Target, urease accessory protein UreE: MIKEKVVCSKEELRALQRDSVVLDWHDRRKSRQKVKTRMGRVLCIALPRGTVLYDGDLLYKDEKMYIAVEAKSELQIVVVPANMEEAATVAYELGNRHLPLCILKDRIKTPLNKHVEELLKRYSIGYEIVEEPFEPFNSGAHHGHSHC

Starting design, an 84-residue minibinder: SKKEKLKEKIVRDAAADIKEYIKEKGEDLTEDEVEKAMWTIWDKYDGKGYKVSDDEEEYERFMGDAFQEFFDAGEDLYEEMKKQ

This is the structural model for those sequences.
């Protein structure tokens, strides 16, 4: 049973076999869950209520191997706004619909959603679809505030 | 919704099971023991194959959410027992 994240140096991990649990953004918010690792190990995660899992978080380590959180690559819409008006429009429309979003210095991301595509086309706002890990901007984390 | 009411029932039933276990073991029950009991109890509910959705991802999401609510409820019950 995994009751806390492991803290250790990168040096301690170099010689060890890596295993991982692949979790999408929604499942990374589940501090209590039973999962299978890539190598087929069954892992019982029982971290403190409200704990958020992040890519690279270490769940287990021994003398031979370790198990880390691997953020699942997910299809998402990426907008590189042409100006402040586009950026504000996209963030407003997504927020108003209670959709998850990630706001970066030069782009806005949200999980792939056909209604969002229709919205962006209606506003004539360009976008791309990529497959990569998604980390939402929200302040729902139990232990504090976060930005993408 | 019917889906949300089903989740509430599953969580309530599982919470009743862990509540009974806590009562049987009494004040000597450790945190580790109650947590292990919650995992064992949940295997019973996880295995029932509820009719939630034909989509496997939606089913797994539903059961995972229910499990988290159950685990929280069981911890609350254990902490309440520890106060008295």
């Amino acid at each position: 049973m995994i009751k806390e994240k492991v803290v250790c140096s990168k040096e301690e991990l170099r010689a060890l076999q890596r295993d991982s649990v692949v979790l999408d953004w929604h499942d990374r918010r589940k501090s209590r869950q039973k999962v299978k690792t890539r190598m087929g190990r069954v892992l019982c995660i029982a971290l403190p209520r409200g704990t958020v899992l992040y890519d690279g978080d270490l769940l287990y380590k021994d003398e031979k191997m370790y198990i880390a959180v691997e953020a699942k690559s997910e299809l998402q819409i990426v907008v590189v706004p042409a100006n402040m008006e586009e950026a504000a429009t996209v963030a407003y429309e997504l927020g108003n619909r209670h959709l998850p979003l990630c706001i970066l210095k030069d782009r806005i991301k949200t999980p792939l959603n056909k209604h969002v595509e229709e919205l962006l086309k209606r506003y004539s706002i360009g976008y791309e679809i990529v497959e990569e890990p998604f980390e939402p901007f929200n302040s729902g984390a139990h232990h504090g505030h976060s930005h993408c | 919704s019917k889906k949300e009411k089903l989740k509430e029932k599953i969580v309530r039933d599982a919470a009743a099971d862990i509540k009974e276990y806590i009562k049987e073991k009494g004040e000597d029950l450790t945190e580790d023991e109650v947590e292990k009991a919650m995992w064992t109890i949940w295997d019973k509910y996880d295995g029932k194959g509820y009719k939630v959705s034909d989509d496997e991802e939606e089913y797994e999401r539903f059961m995972g959410d229910a499990f988290q609510e159950f685990f929280d409820a069981g911890e609350d019950l254990y902490e309440e027992m520890k106060k008295q």

The site on UreE was rich in positive charge, from Lys3, Lys30, Arg32, Lys34, Arg49 and Lys72. The binder met it with its second and third helices, largely through acidic side chains. Binder Arg61 paired with the target's acidic Asp24 and Asp27, while binder Trp39 lay against target Met1, Gln33, Lys34 and Cys44. All structures and binding outcomes described here were computed, not measured.

## Step 1: Q68E

Q68E tightened the predicted grip on UreE. In the binder's third helix, Gln68 had rested against target Lys30 and hydrogen-bonded to the backbone of Ser31 and Arg32. Glutamate gave up the Ser31 bond but added a salt bridge to Arg32, apparently a useful trade in this setting. The swap was kept.

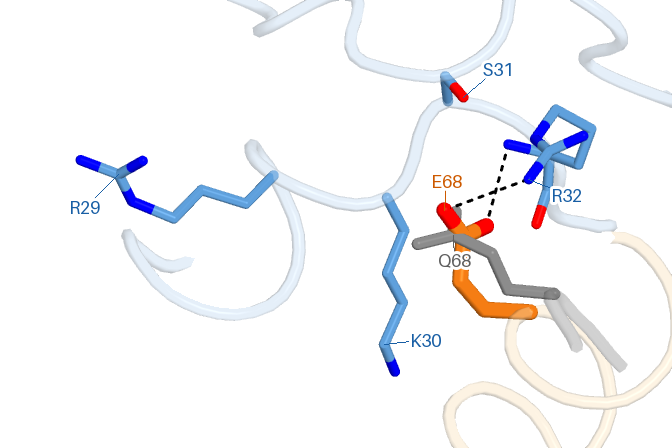
Q68E beside target Lys30, Ser31 and Arg32, with the old side chain gray, the new one orange and target residues blue. Dashes in these pictures mark polar contacts in a single prediction; some don't hold up in repeat predictions, and the text doesn't count them.

## Step 2: F71E

Given F71E, the variant was expected to bind far more weakly than the best design so far. Phe71, in the binder's third helix, had lain against target Arg32; with glutamate, no reliable binding pose emerged. An aromatic face may suit that arginine better than another negative charge. The swap was dropped.

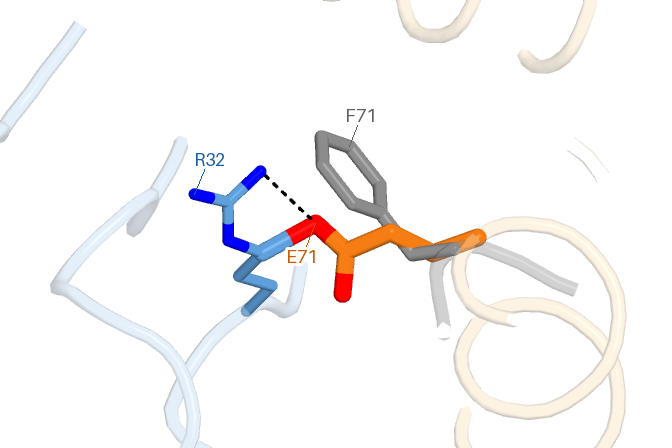
F71E beside target Arg32.

## Step 3: V34Y/E60Y/M63Q

V34Y/E60Y/M63Q yielded a binder predicted to hold UreE much less firmly, and was discarded. None of these positions, in the binder's second and third helices, had touched the target steadily, yet the variant could not be placed with confidence. The contacts did not explain the loss.

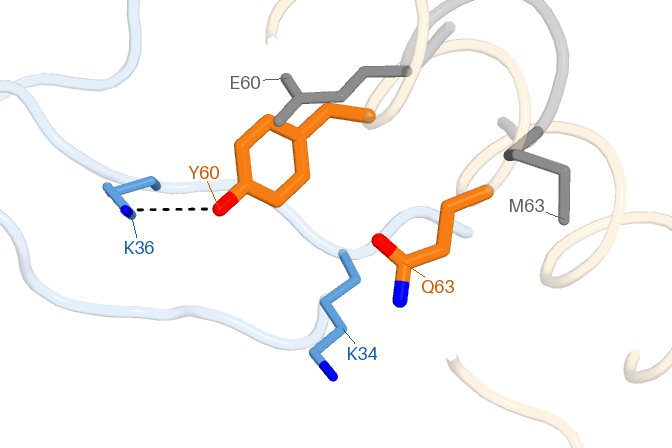
E60Y and M63Q with target Lys34 and Lys36.

## Step 4: W39L/E68W/D72Q

The W39L/E68W/D72Q variant was modelled as binding far less tightly and was set aside. Binder Trp39 had touched target Met1 and Cys44, while binder Glu68 and Asp72 had formed salt bridges with target Arg32, and Asp72 with Arg49 too. No dependable pose remained. Losing the broad ring or either charge could have contributed.

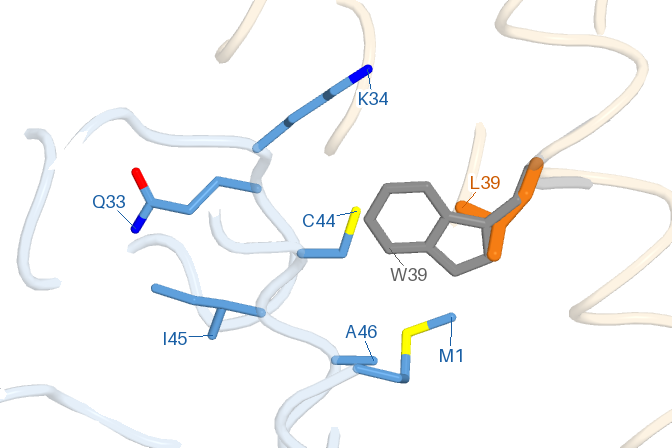
W39L overlaid on the earlier pose, near target Met1, Gln33 and Cys44.

## Step 5: W42R/Y59M/E60Q

With W42R/Y59M/E60Q, the computed grip tightened greatly. In the binder's second helix, Trp42 had made no steady contact, whereas Arg42 lay against target Lys34 despite their like charges. Binder positions 59 and 60 had no lasting target contact before or after.

Elsewhere, binder Asp43 gained a salt bridge to target Lys34, Trp39 reached target Ala46, and Glu68 bonded to the backbone of target Ser31. Binder Phe67 lost touch with target Arg32 and Gln33. The helices may have settled more favorably overall, though no single swap could be credited. All three were carried forward.

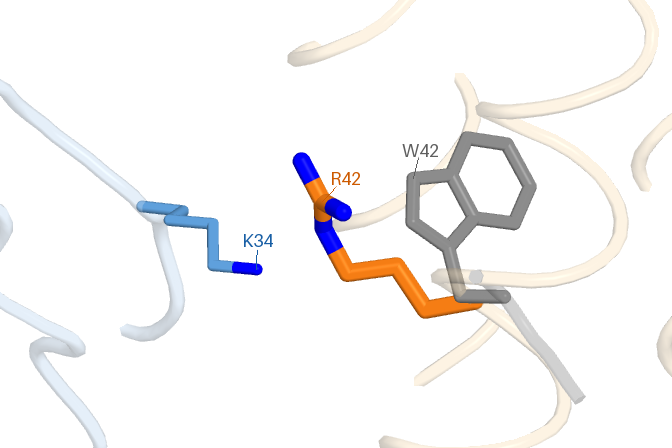
W42R beside target Lys34.

## Step 6: R61A/D65W/E68Y

R61A/D65W/E68Y was expected to leave binding far short of the best design so far, and was rejected. It removed salt bridges along the binder's third helix: Arg61 to target Asp24 and Asp27, Asp65 to target Lys30, and Glu68 to target Arg32. The model found no convincing pose, plausibly because the replacements offered no matching charges.

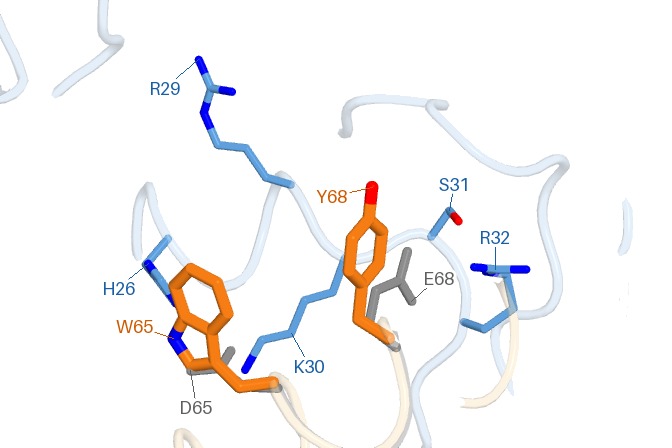
E68Y and D65W overlaid on the earlier pose, near target His26, Lys30 and Arg32.

## Step 7: W39V/R61N/G64F

W39V/R61N/G64F produced a much weaker predicted binder with no trustworthy pose. Valine probably could not cover target Met1, Gln33, Cys44 and Ala46 as binder Trp39 had, and asparagine lacked the charge of binder Arg61. Binder Gly64 had only grazed target Lys30, but a phenyl ring there might have crowded it. These effects could not be separated, and none of the swaps was kept.

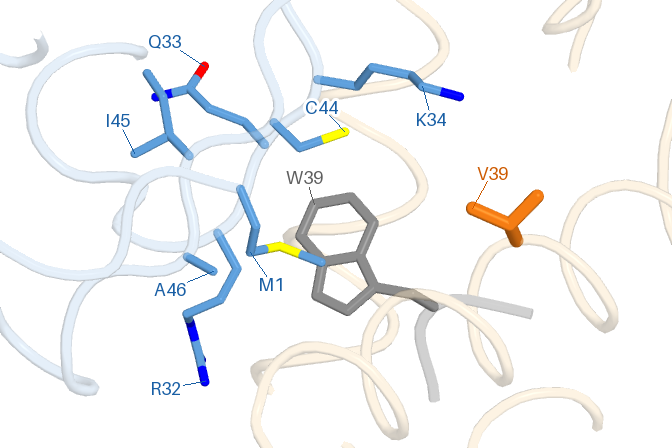
W39V overlaid on the earlier pose, near target Met1, Gln33, Cys44 and Ala46.

## Step 8: E75P

The E75P variant was computed to bind far less tightly and was dropped. Binder Glu75 had formed a salt bridge with target Arg32; afterwards the whole pose was uncertain. Besides removing the charge, proline lacks the backbone hydrogen that helices rely on, so it may have distorted the third helix.

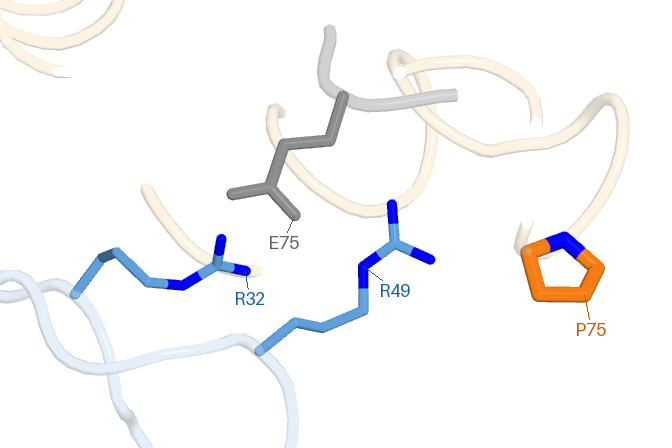
E75P overlaid on the earlier pose, near target Arg32 and Arg49.

## Step 9: D65T

D65T sharply loosened the modelled grip. Binder Asp65 had hydrogen-bonded to target His26 and paired with Lys30, whereas threonine merely brushed that lysine. Among other shifts, binder Arg61 lost its salt bridge to target Asp27. The carboxylate seemed to anchor this stretch of the third helix, and Asp65 stayed.

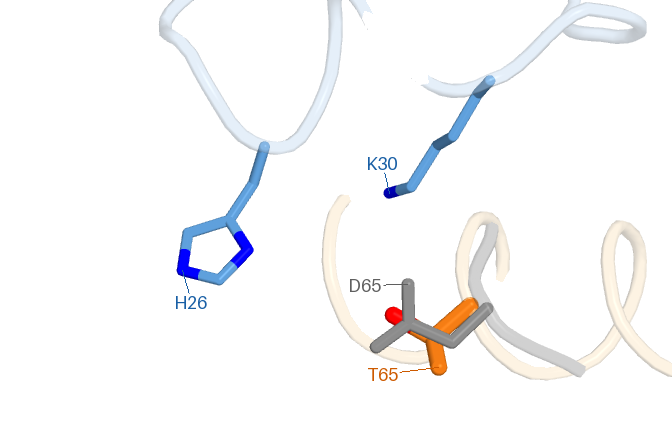
D65T beside target His26 and Lys30.

## Step 10: E75M

Given E75M, binding was expected to fall short of the best design so far. Methionine suits a helix but could not keep the salt bridge to target Arg32, and it scarcely reached Arg49. Binder Glu35 picked up target Arg32, while binder Glu68 lost its bonds to target Ser31. The charge at position 75 therefore appeared useful in itself, and glutamate was retained.

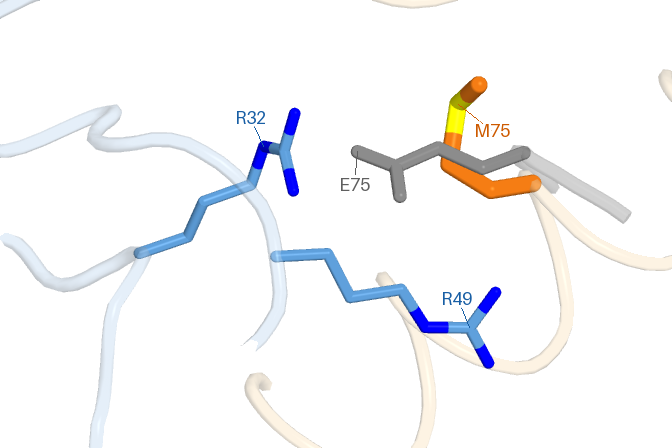
E75M beside target Arg32 and Arg49.

## Step 11: I18L/Q60Y/E68N

I18L/Q60Y/E68N gave a binder with a far weaker predicted hold and no reliable pose, so it was discarded. Of the three binder residues, only Glu68 had steadily engaged the target, at Lys30, Ser31 and Arg32. The shorter asparagine may have fitted there poorly, although the other swaps could have disturbed the binder's fold.

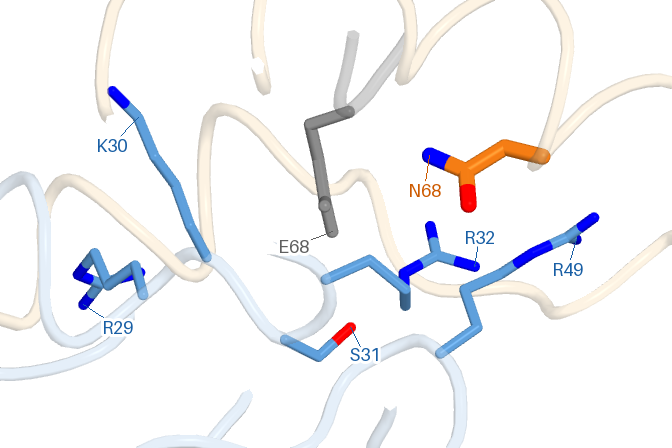
E68N overlaid on the earlier pose, near target Lys30, Ser31 and Arg32.

## Step 12: D32Y

The D32Y variant was predicted to bind much less tightly and was not kept. Asp32, in the binder's second helix, had paired with target Lys3. Tyrosine found no steady partner and the binder shifted, suggesting that this salt bridge had helped to position it.

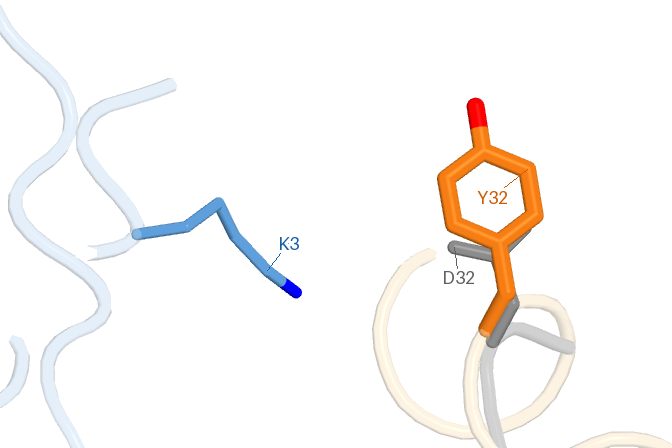
D32Y beside target Lys3.

## Step 13: A14M

With A14M, the computed grip loosened greatly, and the swap was dropped. Ala14, in the binder's first helix, had no steady target contact, so the interface offered no explanation for the variant's uncertain pose. The larger methionine may have upset packing between the binder's helices.

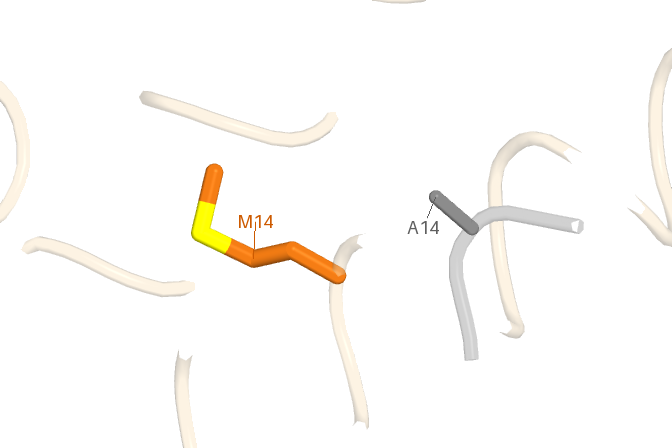
A14M overlaid on the earlier pose, with no target residue close enough to draw.

## Step 14: E68Q

Given E68Q, the variant was expected to surpass the best design so far in binding UreE. Restoring the binder's original glutamine preserved the contact with target Lys30 and the bonds to the backbone of Ser31 and Arg32. It gave up the Arg32 salt bridge and a further bond to Ser31. Among other changes, binder Glu35 moved from target Lys3 to Arg32, binder Asp72 released that arginine, and binder Trp39 reached target Ile45.

The swap was kept, reversing step 1. The preference at position 68 apparently depended on the swaps from step 5, which shows why an early choice can be worth retesting.

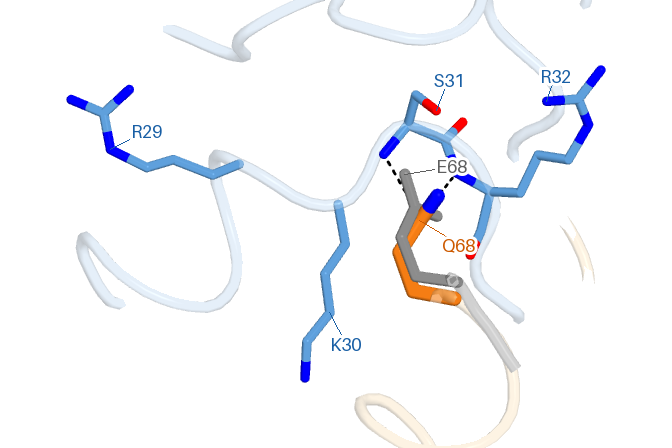
E68Q beside target Lys30, Ser31 and Arg32.

## Step 15: E27K/R42Y/Q68N

E27K/R42Y/Q68N yielded a binder modelled to grip less firmly, and was set aside. Binder loop position 27 still made no steady target contact, and Tyr42 still touched target Lys34. Binder Asn68 added hydrogen bonds to target Arg32 but lost the backbone of Ser31, while binder Trp39 lost target Ile45. No one swap could be blamed, but removing a like-charge pairing and forming new bonds had not guaranteed a gain.

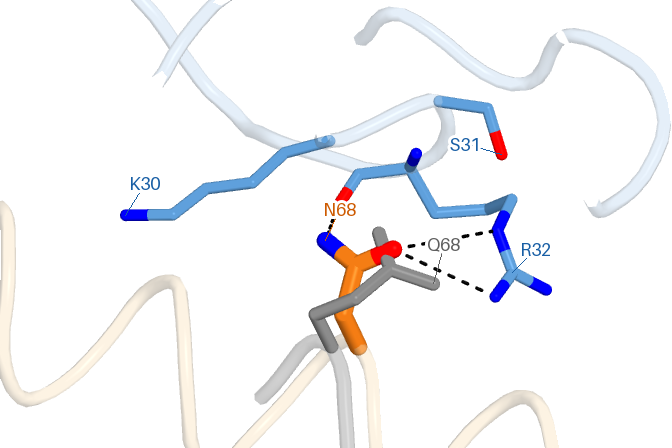
Q68N beside target Lys30, Ser31 and Arg32.

## Step 16: D65A

The D65A variant was predicted to bind far less tightly, had no convincing pose and was rejected. Alanine removed a like charge near target Asp27, but also the group that bonded to target His26 and Lys30. As with threonine, those lost interactions probably outweighed any relief.

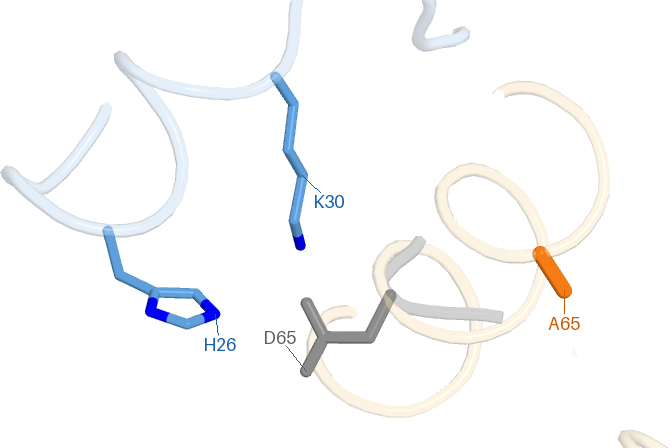
D65A overlaid on the earlier pose, near target His26 and Lys30.

## What UreE wants from a binder

The best design overall came from step 14. It differed from the start only by W42R/Y59M/E60Q and was predicted to bind far better, with a confidently modelled interface.

Final design: SKKEKLKEKIVRDAAADIKEYIKEKGEDLTEDEVEKAMWTIRDKYDGKGYKVSDDEEEMQRFMGDAFQEFFDAGEDLYEEMKKQ

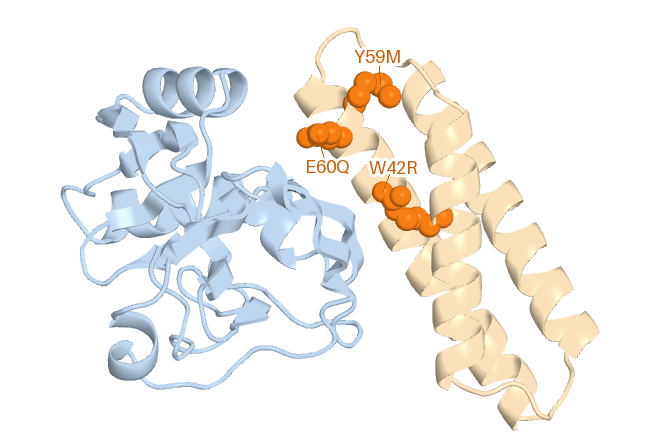
The final complex, with UreE pale blue, the binder pale orange and the W42R/Y59M/E60Q side chains as orange spheres.

The predictions favored acidic binder residues facing the target's basic ones: Asp32 for Lys3, Asp65 for Lys30 and nearby His26, and Glu75 for Arg32. Single swaps supported each of these, as well as binder Phe71 against target Arg32. Binder Glu35, Asp43, Glu57, Asp72 and Asp76 supplied further salt bridges.

Evidence from combined swaps favored the binder's broad Trp39 ring over target Met1 and Cys44, its positive Arg61 opposite target Asp24 and Asp27, and its Arg42, Met59 and Gln60 as a set. With that set present, glutamine was the preferred residue tried at position 68, reaching the backbone of target Ser31 and Arg32. The predictions argued against neutralizing the acidic anchors, replacing Phe71 with an acid, putting proline at binder position 75, or adding bulk at binder Ala14.